The target was a probable nicotinate-nucleotide adenylyltransferase from Bacteria candidate phyla.

Target sequence: MRPGATIPSSPTPWMSGGRRQRSAWKELKNRLGIIGGAFDPIHNGHLIIGQFVLEELKLDQIIFIPALNPPHKKPTTPYELRYEMTALAIQGNPKFIISDIEREISGITYTKVVIESLIQKKPGEYNLIIGADQYLEIDTWYEPEAIFKLVKVIVVPRPGYELTPELPFYQQIIRVNAPLIDISSTRIRELVKQGRSIRYLVPPPVAEYIEKKKLYQ

Starting nanobody, numbered sequentially along the chain: QVQLQESGGGLVQAGDSLRLSCAASGRIFSNSDFGWFRQAPGKEREFVAASRQLTYYADSVKGRFTISRNNAKNTVYLQMNSLKPEDTAVYYCVARTLYFDEERGTTVEEEYWGQGTQVTVSS

Folding the sequences together gives this model.
């Protein structure tokens, strides 16, 4: 199987000439977004958020990273199936890439370790994109202070989760006001079990894959 | 608004060391990025070093220059060792501020430049 992810090569050389109108930082290195998750399955909520943040922060690419051995709830669907669904979901968008970097990690695939592995493989400006629900649990993550030293942490809103300035790391996150989207993998799995349609909740190739492999029944 | 003021430039001999300072005022917060650019006479402005979450250097200065910051003083430094005549330039401090604008509901990127400080390296 070809790796589904490509870490961009070194940034292009500086375009110079005394032009202050161009962003010096955009030209310096590739600006990369990271969206990690179980992707059980990946859904249109992930894709919409990825596209919105890509445009709002003028990122060059979004890297989707399916979890292999997450520290908390472990997905019941095998990694290979979740990876394939993710690859299918992003097909046709040259700004979206998939990475199997977690296969290179022994043991629990903590976010901090995943980030370190990405940076070692390809130095660059990394932007970890998480929902407000994930941010509210950030004190439970492995070495969250180190994560903030390694990457910019981008927080998007989630229905029912409000942020207040008293939360840990609040002064260090960068908020992006992406659309509030109430799509979840859990609800999708429930709909499939009930024999109900998931049309428009996932890309058509993902829905076809779920049916073909008889997932979530 | 962010205001940047460079200092520490001057005339030195090849092989000498020099440390540039950049004092920042205004809304400079923990997630701000800093960098140094330079412009030699008759040449285009070029990247030298940046301090983001990690540090980055142009190939021409790797191993000789070190960027660092003192967040308590809102100051960024460029330590320049083993200076060469080709390092002669005006050095500019740059800051990038990225924050959420509550009134607009959007994320804002602002880029600020200092006035520059002259570094001259004689052979």
């Amino acid at each position: 199987m070809r790796p589904g992810a490509t870490i961009p090569s070194s940034p292009t050389p500086w375009m110079s000439g005394g032009r202050r109108q161009r962003s010096a930082w955009k030209e310096l290195k590739n600006r990369l977004g990271i969206i990690g998750g179980a992707f059980d399955p990946i859904h249109n909520g992930h894709l919409i958020i990825g596209q919105f943040v890509l445009e709002e922060l003028k990122l060059d690419q979004i890297i989707f990273i399916p979890a292999l051995n997450p520290p908390h709830k472990k997905p019941t669907t095998p990694y290979e199936l979740r990876y394939e669904m993710t690859a299918l979901a992003i097909q046709g968008n040259p700004k979206f890439i998939i990475s199997d970097i977690e296969r290179e990690i022994s043991g629990i695939t903590y976010t901090k370790v995943v980030i370190e592995s990405l940076i070692q493989k390809k130095p660059g400006e990394y932007n970890l994109i998480i929902g407000a629900d994930q941010y509210l649990e950030i004190d439970t993550w492995y070495e969250p202070e180190a994560i903030f030293k390694l990457v910019k942490v981008i927080v998007v809103p989630r229905p029912g989760y409000e942020l207040t300035p008293e939360l840990p790391f609040y002064q260090q996150i960068i908020r992006v006001n992406a659309p509030l989207i109430d799509i979840s993998s859990t609800r999708i799995r429930e709909l499939v079990k009930q024999g109900r349609s998931i049309r428009y909740l996932v890309p058509p190739p993902v829905a076809e894959y779920i049916e073909k492999k008889k997932l979530y029944q | 608004q962010v205001q940047l003021q460079e200092s520490g430039g001057g005339l030195v001999q090849a092989g000498d060391s020099l440390r540039l300072s950049c004092a920042a005022s205004g809304r400079i917060f923990s997630n701000s990025d800093f960098g140094w650019f330079r412009q030699a006479p008759g040449k285009e402005r070029e990247f030298v070093a940046a301090s983001r979450q990690l540090t980055y250097y142009a190939d021409s200065v790797k191993g000789r220059f070190t960027i660092s910051r003192n967040n308590a003083k809102n100051t960024v430094y460029l330590q320049m060792n083993s200076l060469k005549p080709e390092d002669t330039a005006v050095y500019y401090c740059v800051a990038r501020t990225l924050y959420f604008d509550e009134e607009r509901g959007t994320t804002v990127e602002e880029e600020y430049w200092g006035q520059g400080t002259q570094v001259t390296v004689s052979s």

Every structure and outcome here came from computation, and none from an experiment.

Our first candidate was p.Gly35Val, in the binder's CDR1, where the glycine only grazed the target's Trp25. Introducing this edit decreased the predicted affinity, so the starting design remained the parent, the best design so far. No reliable binding arrangement emerged. Perhaps a branched side chain took up room that the tryptophan needed.

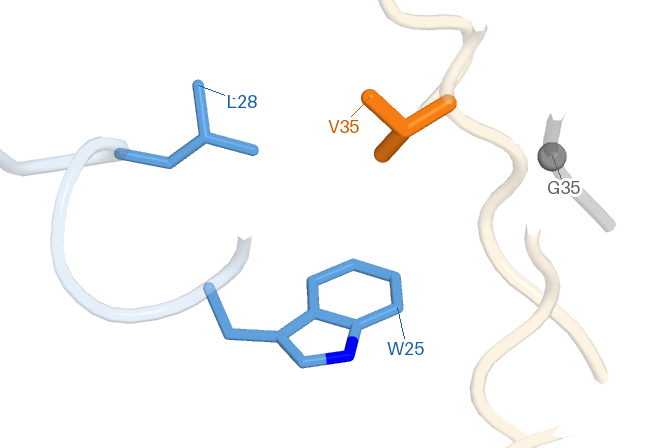
Here is p.Gly35Val near target Trp25 and Leu28, with the old residue in gray, the new one in orange and the target in blue. Only one of the repeated predictions is pictured each time, with dashes for its possible hydrogen bonds; the text counts only contacts that most of the models share.

Next came p.Asn31Lys, at a CDR1 asparagine that brushed the target's Lys152 and the stretch from Gln171 to Ile174. This edit was expected to weaken the complex, and it was dropped. The binder's placement became uncertain. A new positive charge near Lys152 may have been unwelcome.

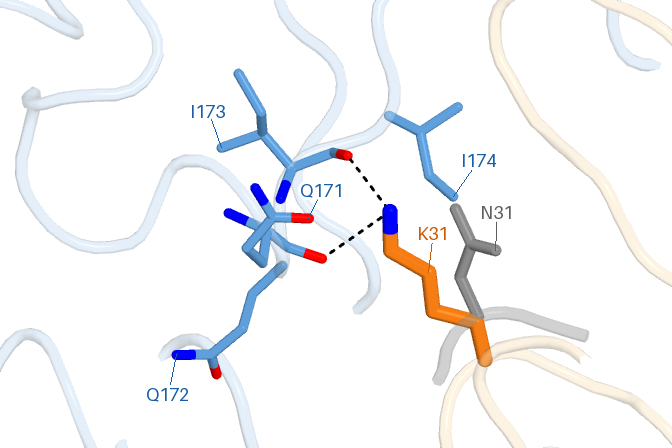
This view shows p.Asn31Lys with target Gln171, Gln172, Ile173 and Ile174.

The binder was then changed by p.Asp33Tyr. This CDR1 aspartate rested against the target's Trp25 and formed a salt bridge with its Lys152. What followed for predicted binding was severe impairment, and the parent stayed. There was no dependable complex to inspect, but tyrosine removed the charge and added a large ring, and either could have mattered.

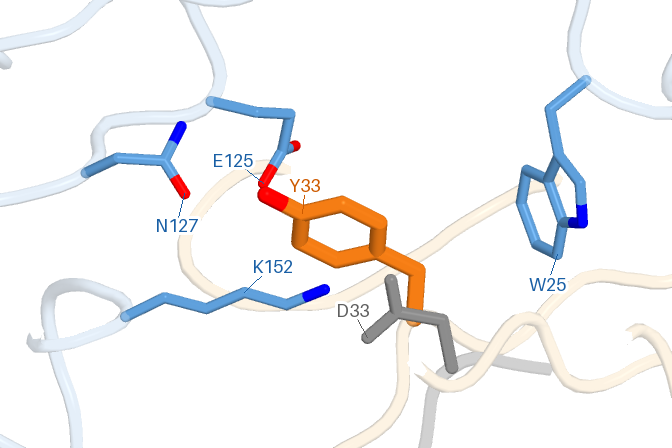
Target Trp25, Glu125, Asn127 and Lys152 are drawn around p.Asp33Tyr.

Let's talk about p.Asp33Thr, which replaced the same partner of target Trp25 and Lys152 with a residue of similar size. It badly hurt modelled binding and was discarded, again without a trustworthy structure. Since a compact neutral residue failed as a bulky one had, the lost salt bridge seemed a likelier explanation than crowding.

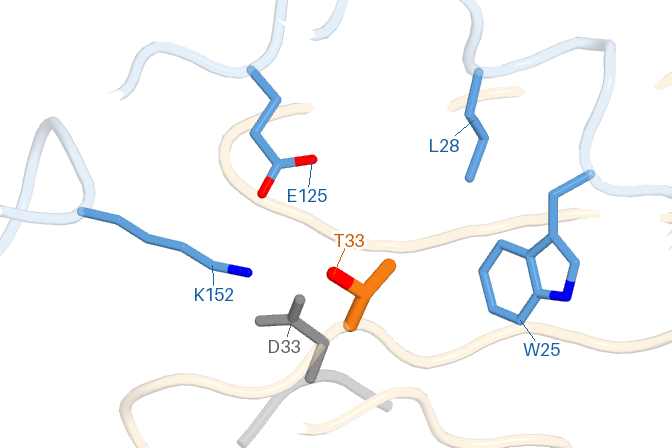
We see p.Asp33Thr beside target Trp25, Leu28, Glu125 and Lys152.

Up for assessment next was p.Arg52Thr, in CDR2. The arginine lay on the target's Trp25 and Leu28 and paired with its Glu125, but also sat near its positively charged Arg31. The verdict was a predicted gain, and this candidate became the parent. Thr52 hydrogen-bonded to Glu125. Elsewhere, binder Arg45 and Trp113 met target Trp14, and binder Glu111 gained a hydrogen bond to Trp25. Removing a long, positive side chain may have eased repulsion or crowding enough to outweigh the lost salt bridge.

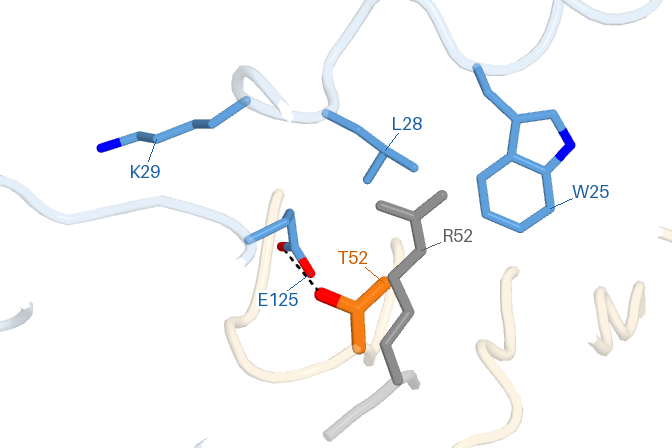
This close-up shows p.Arg52Thr with target Trp25, Leu28, Lys29 and Glu125.

With p.Thr107Trp we moved to CDR3. The threonine nestled against the target's Glu56, Leu57 and Val176, hydrogen-bonding through its backbone to Glu56 and through its side chain to the backbone of Arg175. Introducing tryptophan sharply decreased the computed affinity, and the parent was retained. No convincing complex remained. The large ring probably could neither fit the threonine's space nor reproduce its hydroxyl's bond.

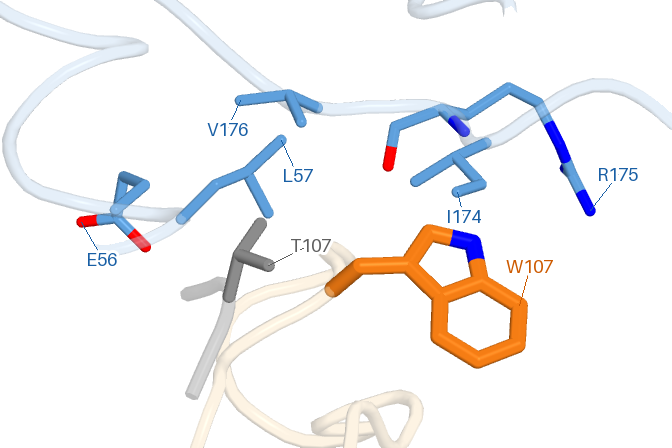
Here p.Thr107Trp appears with target Glu56, Leu57, Ile174, Arg175 and Val176.

In the same loop, p.Phe100Gln replaced a ring that lay against the target's Arg175 and Asn177. This edit was expected to weaken the complex greatly, and it was not kept. The binder could no longer be placed with confidence. A flexible, polar glutamine was presumably a poor substitute for a flat packing surface.

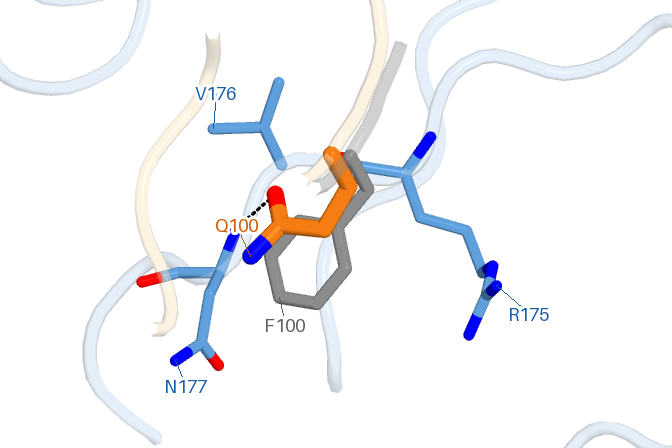
Target Arg175, Val176 and Asn177 accompany p.Phe100Gln.

Back in CDR2, the binder was changed by p.Tyr56Gln. In this parent, the tyrosine touched the target's Leu28 and hydrogen-bonded to its Glu125. What followed was essentially no net effect on predicted binding, so tyrosine stayed. Gln56 only skimmed target Leu28 and Lys29. Binder Gln53 gained a hydrogen bond to target Lys152, while binder Glu111 lost its bond to Trp25 and binder Trp113 left Trp14. The tyrosine's contacts were apparently dispensable here, or offset by the new bond.

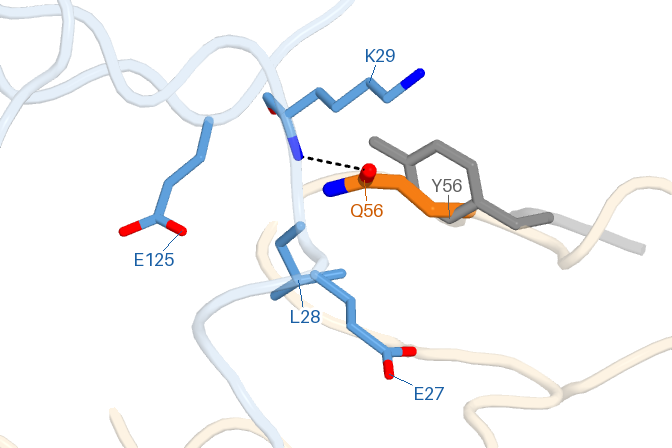
We see p.Tyr56Gln with target Glu27, Leu28, Lys29 and Glu125.

Let's turn to p.Arg96Lys, at a CDR3 arginine that leaned on the target's Trp25, close to the like charge of its Arg31. It made little difference to modelled binding, and the parent stood. Lysine kept both the packing and the awkward neighbor, while binder Gln53 picked up contacts with target Glu125 and Tyr126. One long, positive side chain seemed to serve about as well as the other.

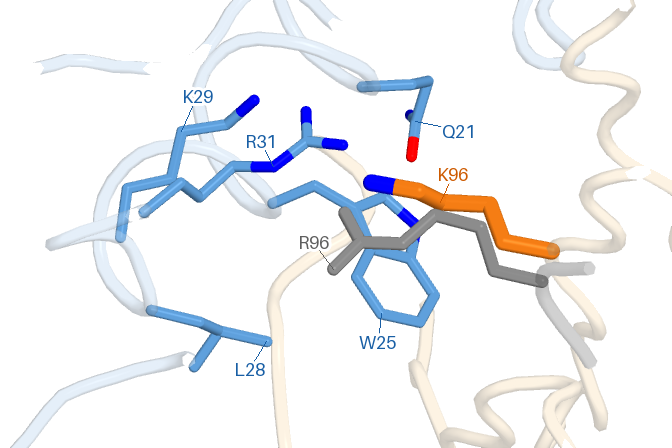
This view places p.Arg96Lys among target Gln21, Trp25, Leu28, Lys29 and Arg31.

Then p.Leu98Ile was assessed, at a CDR3 leucine touching the target's Leu57 and Ile174. The verdict was a computed gain, and the edit was carried forward. Isoleucine kept Ile174 but gave up Leu57, the binder shifted, and its Gln53 gained a hydrogen bond to target Lys152. Moving the branch closer to the backbone changed shape while preserving hydrophobic character, which may have let the binder settle more comfortably.

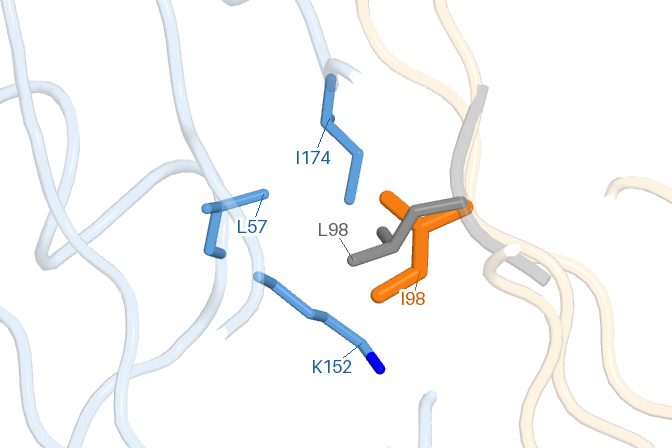
Here is p.Leu98Ile beside target Leu57, Lys152 and Ile174.

The next candidate, p.Ala95Pro, altered a CDR3 alanine in marginal contact with the target's Trp25. Introducing proline increased the predicted affinity, giving a new parent. Proline itself hardly reached Trp25 either, but the binder repositioned, and its Phe37, Ala50 and Thr52 closed against that ring. Binder Val94 lost its packing there, and binder Arg96 lost a salt bridge to target Glu125. Because proline restricts the backbone, the benefit plausibly came from shaping the base of the loop.

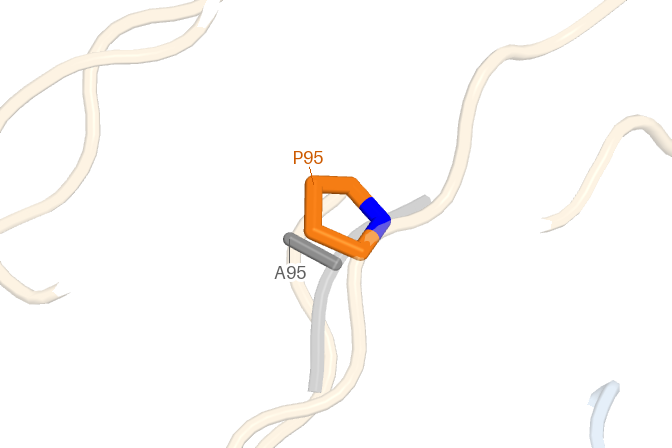
This close-up shows p.Ala95Pro, with no target residue near enough to be drawn.

At the far end of CDR3, p.Tyr112Arg replaced a residue with no persistent target contact. The edit was expected to weaken the complex and was set aside. Arginine found no steady partner either, yet the binder moved. Its Asn31 and Gln53 bonded to the target backbone at Gln171 and Tyr126, respectively, while its Tyr56 let go of Glu125 and its Val94 lost a backbone hydrogen bond to Trp25. Contacts at the edited position did not explain the result.

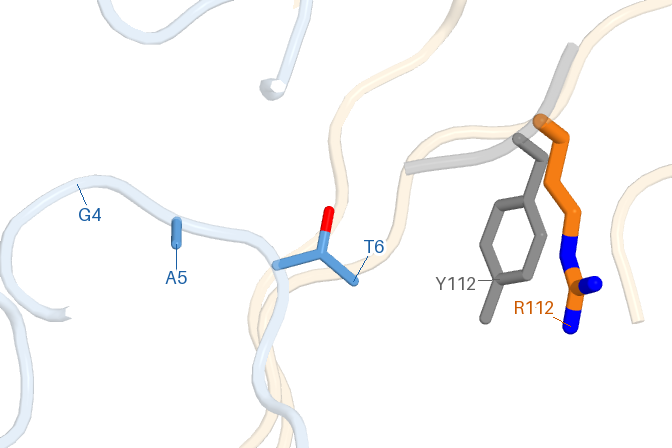
Target Gly4, Ala5 and Thr6 are shown with p.Tyr112Arg.

The binder was next changed by p.Phe100Trp+p.Thr107Met. Phe100 lay on the target's Arg175 and Asn177, while Thr107 contacted its Glu56, Leu57 and Val176 and bonded to the Arg175 backbone. What followed was a large impairment of predicted binding, and neither edit was kept. In a shifted complex, Trp100 left Arg175 and touched target Phe52, Glu56, Val176 and Asn177. Met107 preserved the packing and the backbone bond to Glu56, but lost the bond to Arg175. A looser hold on Arg175 may have been costly, though the two edits could not be judged separately.

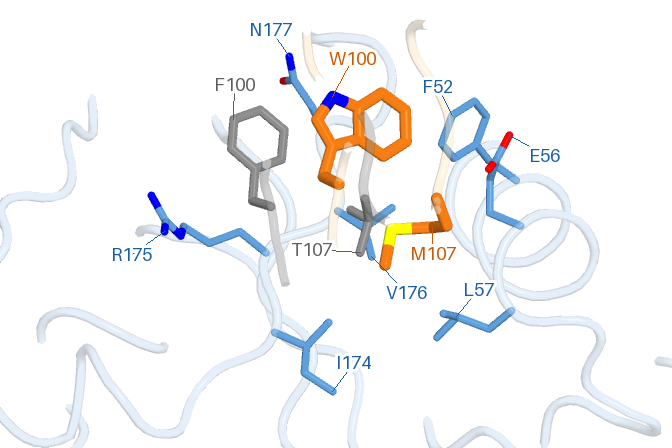
We see p.Phe100Trp+p.Thr107Met with target Phe52, Glu56, Leu57 and Ile174 through Asn177.

Let's talk about p.Arg96Gly. The parent's arginine rested on the target's Trp25, near the positive charges of its Arg31 and Lys152. The edit greatly hurt modelled binding and was rejected. No credible arrangement was found. As lysine had been tolerated, the long side chain's packing probably mattered more than any repulsion, although glycine may also have loosened the loop.

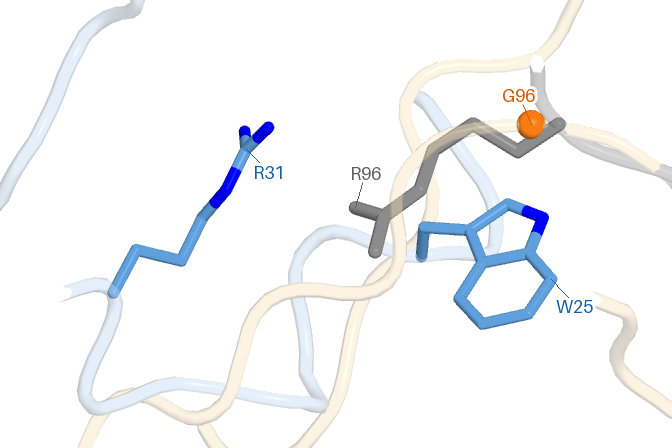
Here p.Arg96Gly is laid onto the parent's pose, with target Trp25 and Arg31.

Then came the assessment of p.Asp33Trp+p.Tyr56Val. Asp33 touched the target's Trp25 and paired with its Lys152, close to the like-charged Glu125. Tyr56 lay against target Leu28 and Glu125, hydrogen-bonding to Glu125 and the Gly124 backbone. The verdict was a heavy predicted loss, and the parent stayed. Trp33 packed against Glu125 and Lys152, Val56 had no lasting contact, and the binder shifted, drawing its Thr52 away from Trp25 and Glu125. The result fitted a need for the Asp33 salt bridge, but the valine could also have contributed.

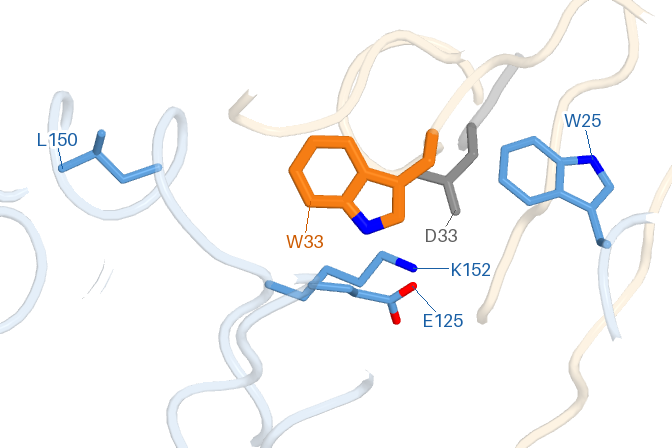
This view shows p.Asp33Trp with target Trp25, Glu125, Leu150 and Lys152.

Another candidate combined p.Thr52Val+p.Gly105Glu. Thr52 touched the target's Trp25 and Glu125 and hydrogen-bonded to the latter, while Gly105, in CDR3, just brushed its Asn177. Introducing the pair increased the predicted affinity, and both edits were kept. Val52 retained the packing without the hydrogen bond, and Glu105 still only brushed Asn177. As the binder shifted, its framework Arg45 gained a salt bridge to target Glu27 and a hydrogen bond to the Arg22 backbone, while its Tyr56 lost the bond to Glu125. A nonpolar valine may have suited Trp25, but neither edit was tested alone.

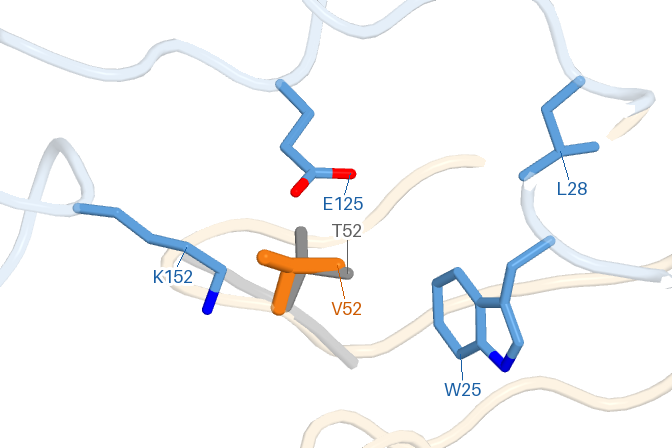
Target Trp25, Leu28, Glu125 and Lys152 are drawn around p.Thr52Val.

That candidate was the best overall. It carried p.Arg52Val+p.Ala95Pro+p.Leu98Ile+p.Gly105Glu relative to the start, and was predicted to bind far better, with a confidently modelled interface.

Final sequence: QVQLQESGGGLVQAGDSLRLSCAASGRIFSNSDFGWFRQAPGKEREFVAASVQLTYYADSVKGRFTISRNNAKNTVYLQMNSLKPEDTAVYYCVPRTIYFDEERETTVEEEYWGQGTQVTVSS

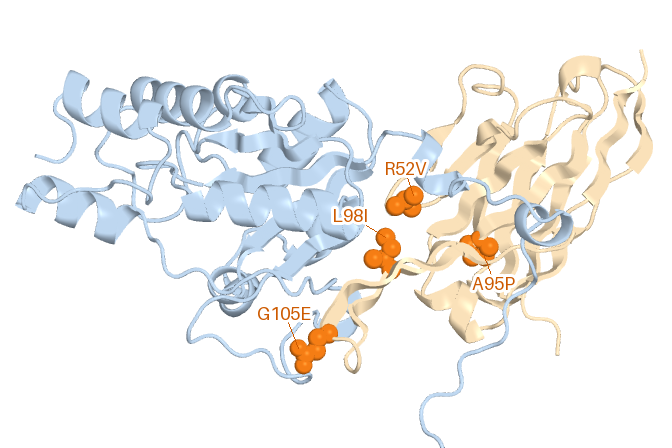
The whole final complex is shown with the target in pale blue, the binder in pale orange and the side chains that differ from the start as orange spheres.

So what did this target want? The predictions favored a binder that surrounded the target's Trp25, using Asp33, Phe37, Ala50, Val52, Arg96 and Glu111. Binder position 33 did best as aspartate, paired with target Lys152. Position 52 favored a compact, uncharged residue, and position 96 a long side chain, either arginine or lysine. Proline at 95 was favored despite scarcely touching the target, as was isoleucine at 98 against target Ile174.

Around the target's Arg175, the predictions favored keeping the binder's Phe100 for packing and Thr107 for its small size and hydrogen bond, with Glu102 supplying a salt bridge. Binder Arg45 paired with target Glu27, and binder Glu109 with target Lys26 and Arg31, although none of these charge pairs was tested by an edit. Binder position 56 tolerated glutamine, and the contribution of Glu105 remained unresolved.

The changes to avoid in the binder, on these predictions, were removing the charge at 33, stripping the side chain from 96, putting glutamine at 100 and enlarging 107. Valine at 35, lysine at 31 and arginine at 112 were also disfavored, though less severely. The predicted gains came from modest reshaping beside the main contacts, with Asp33, Arg96, Phe100 and Thr107 left in place.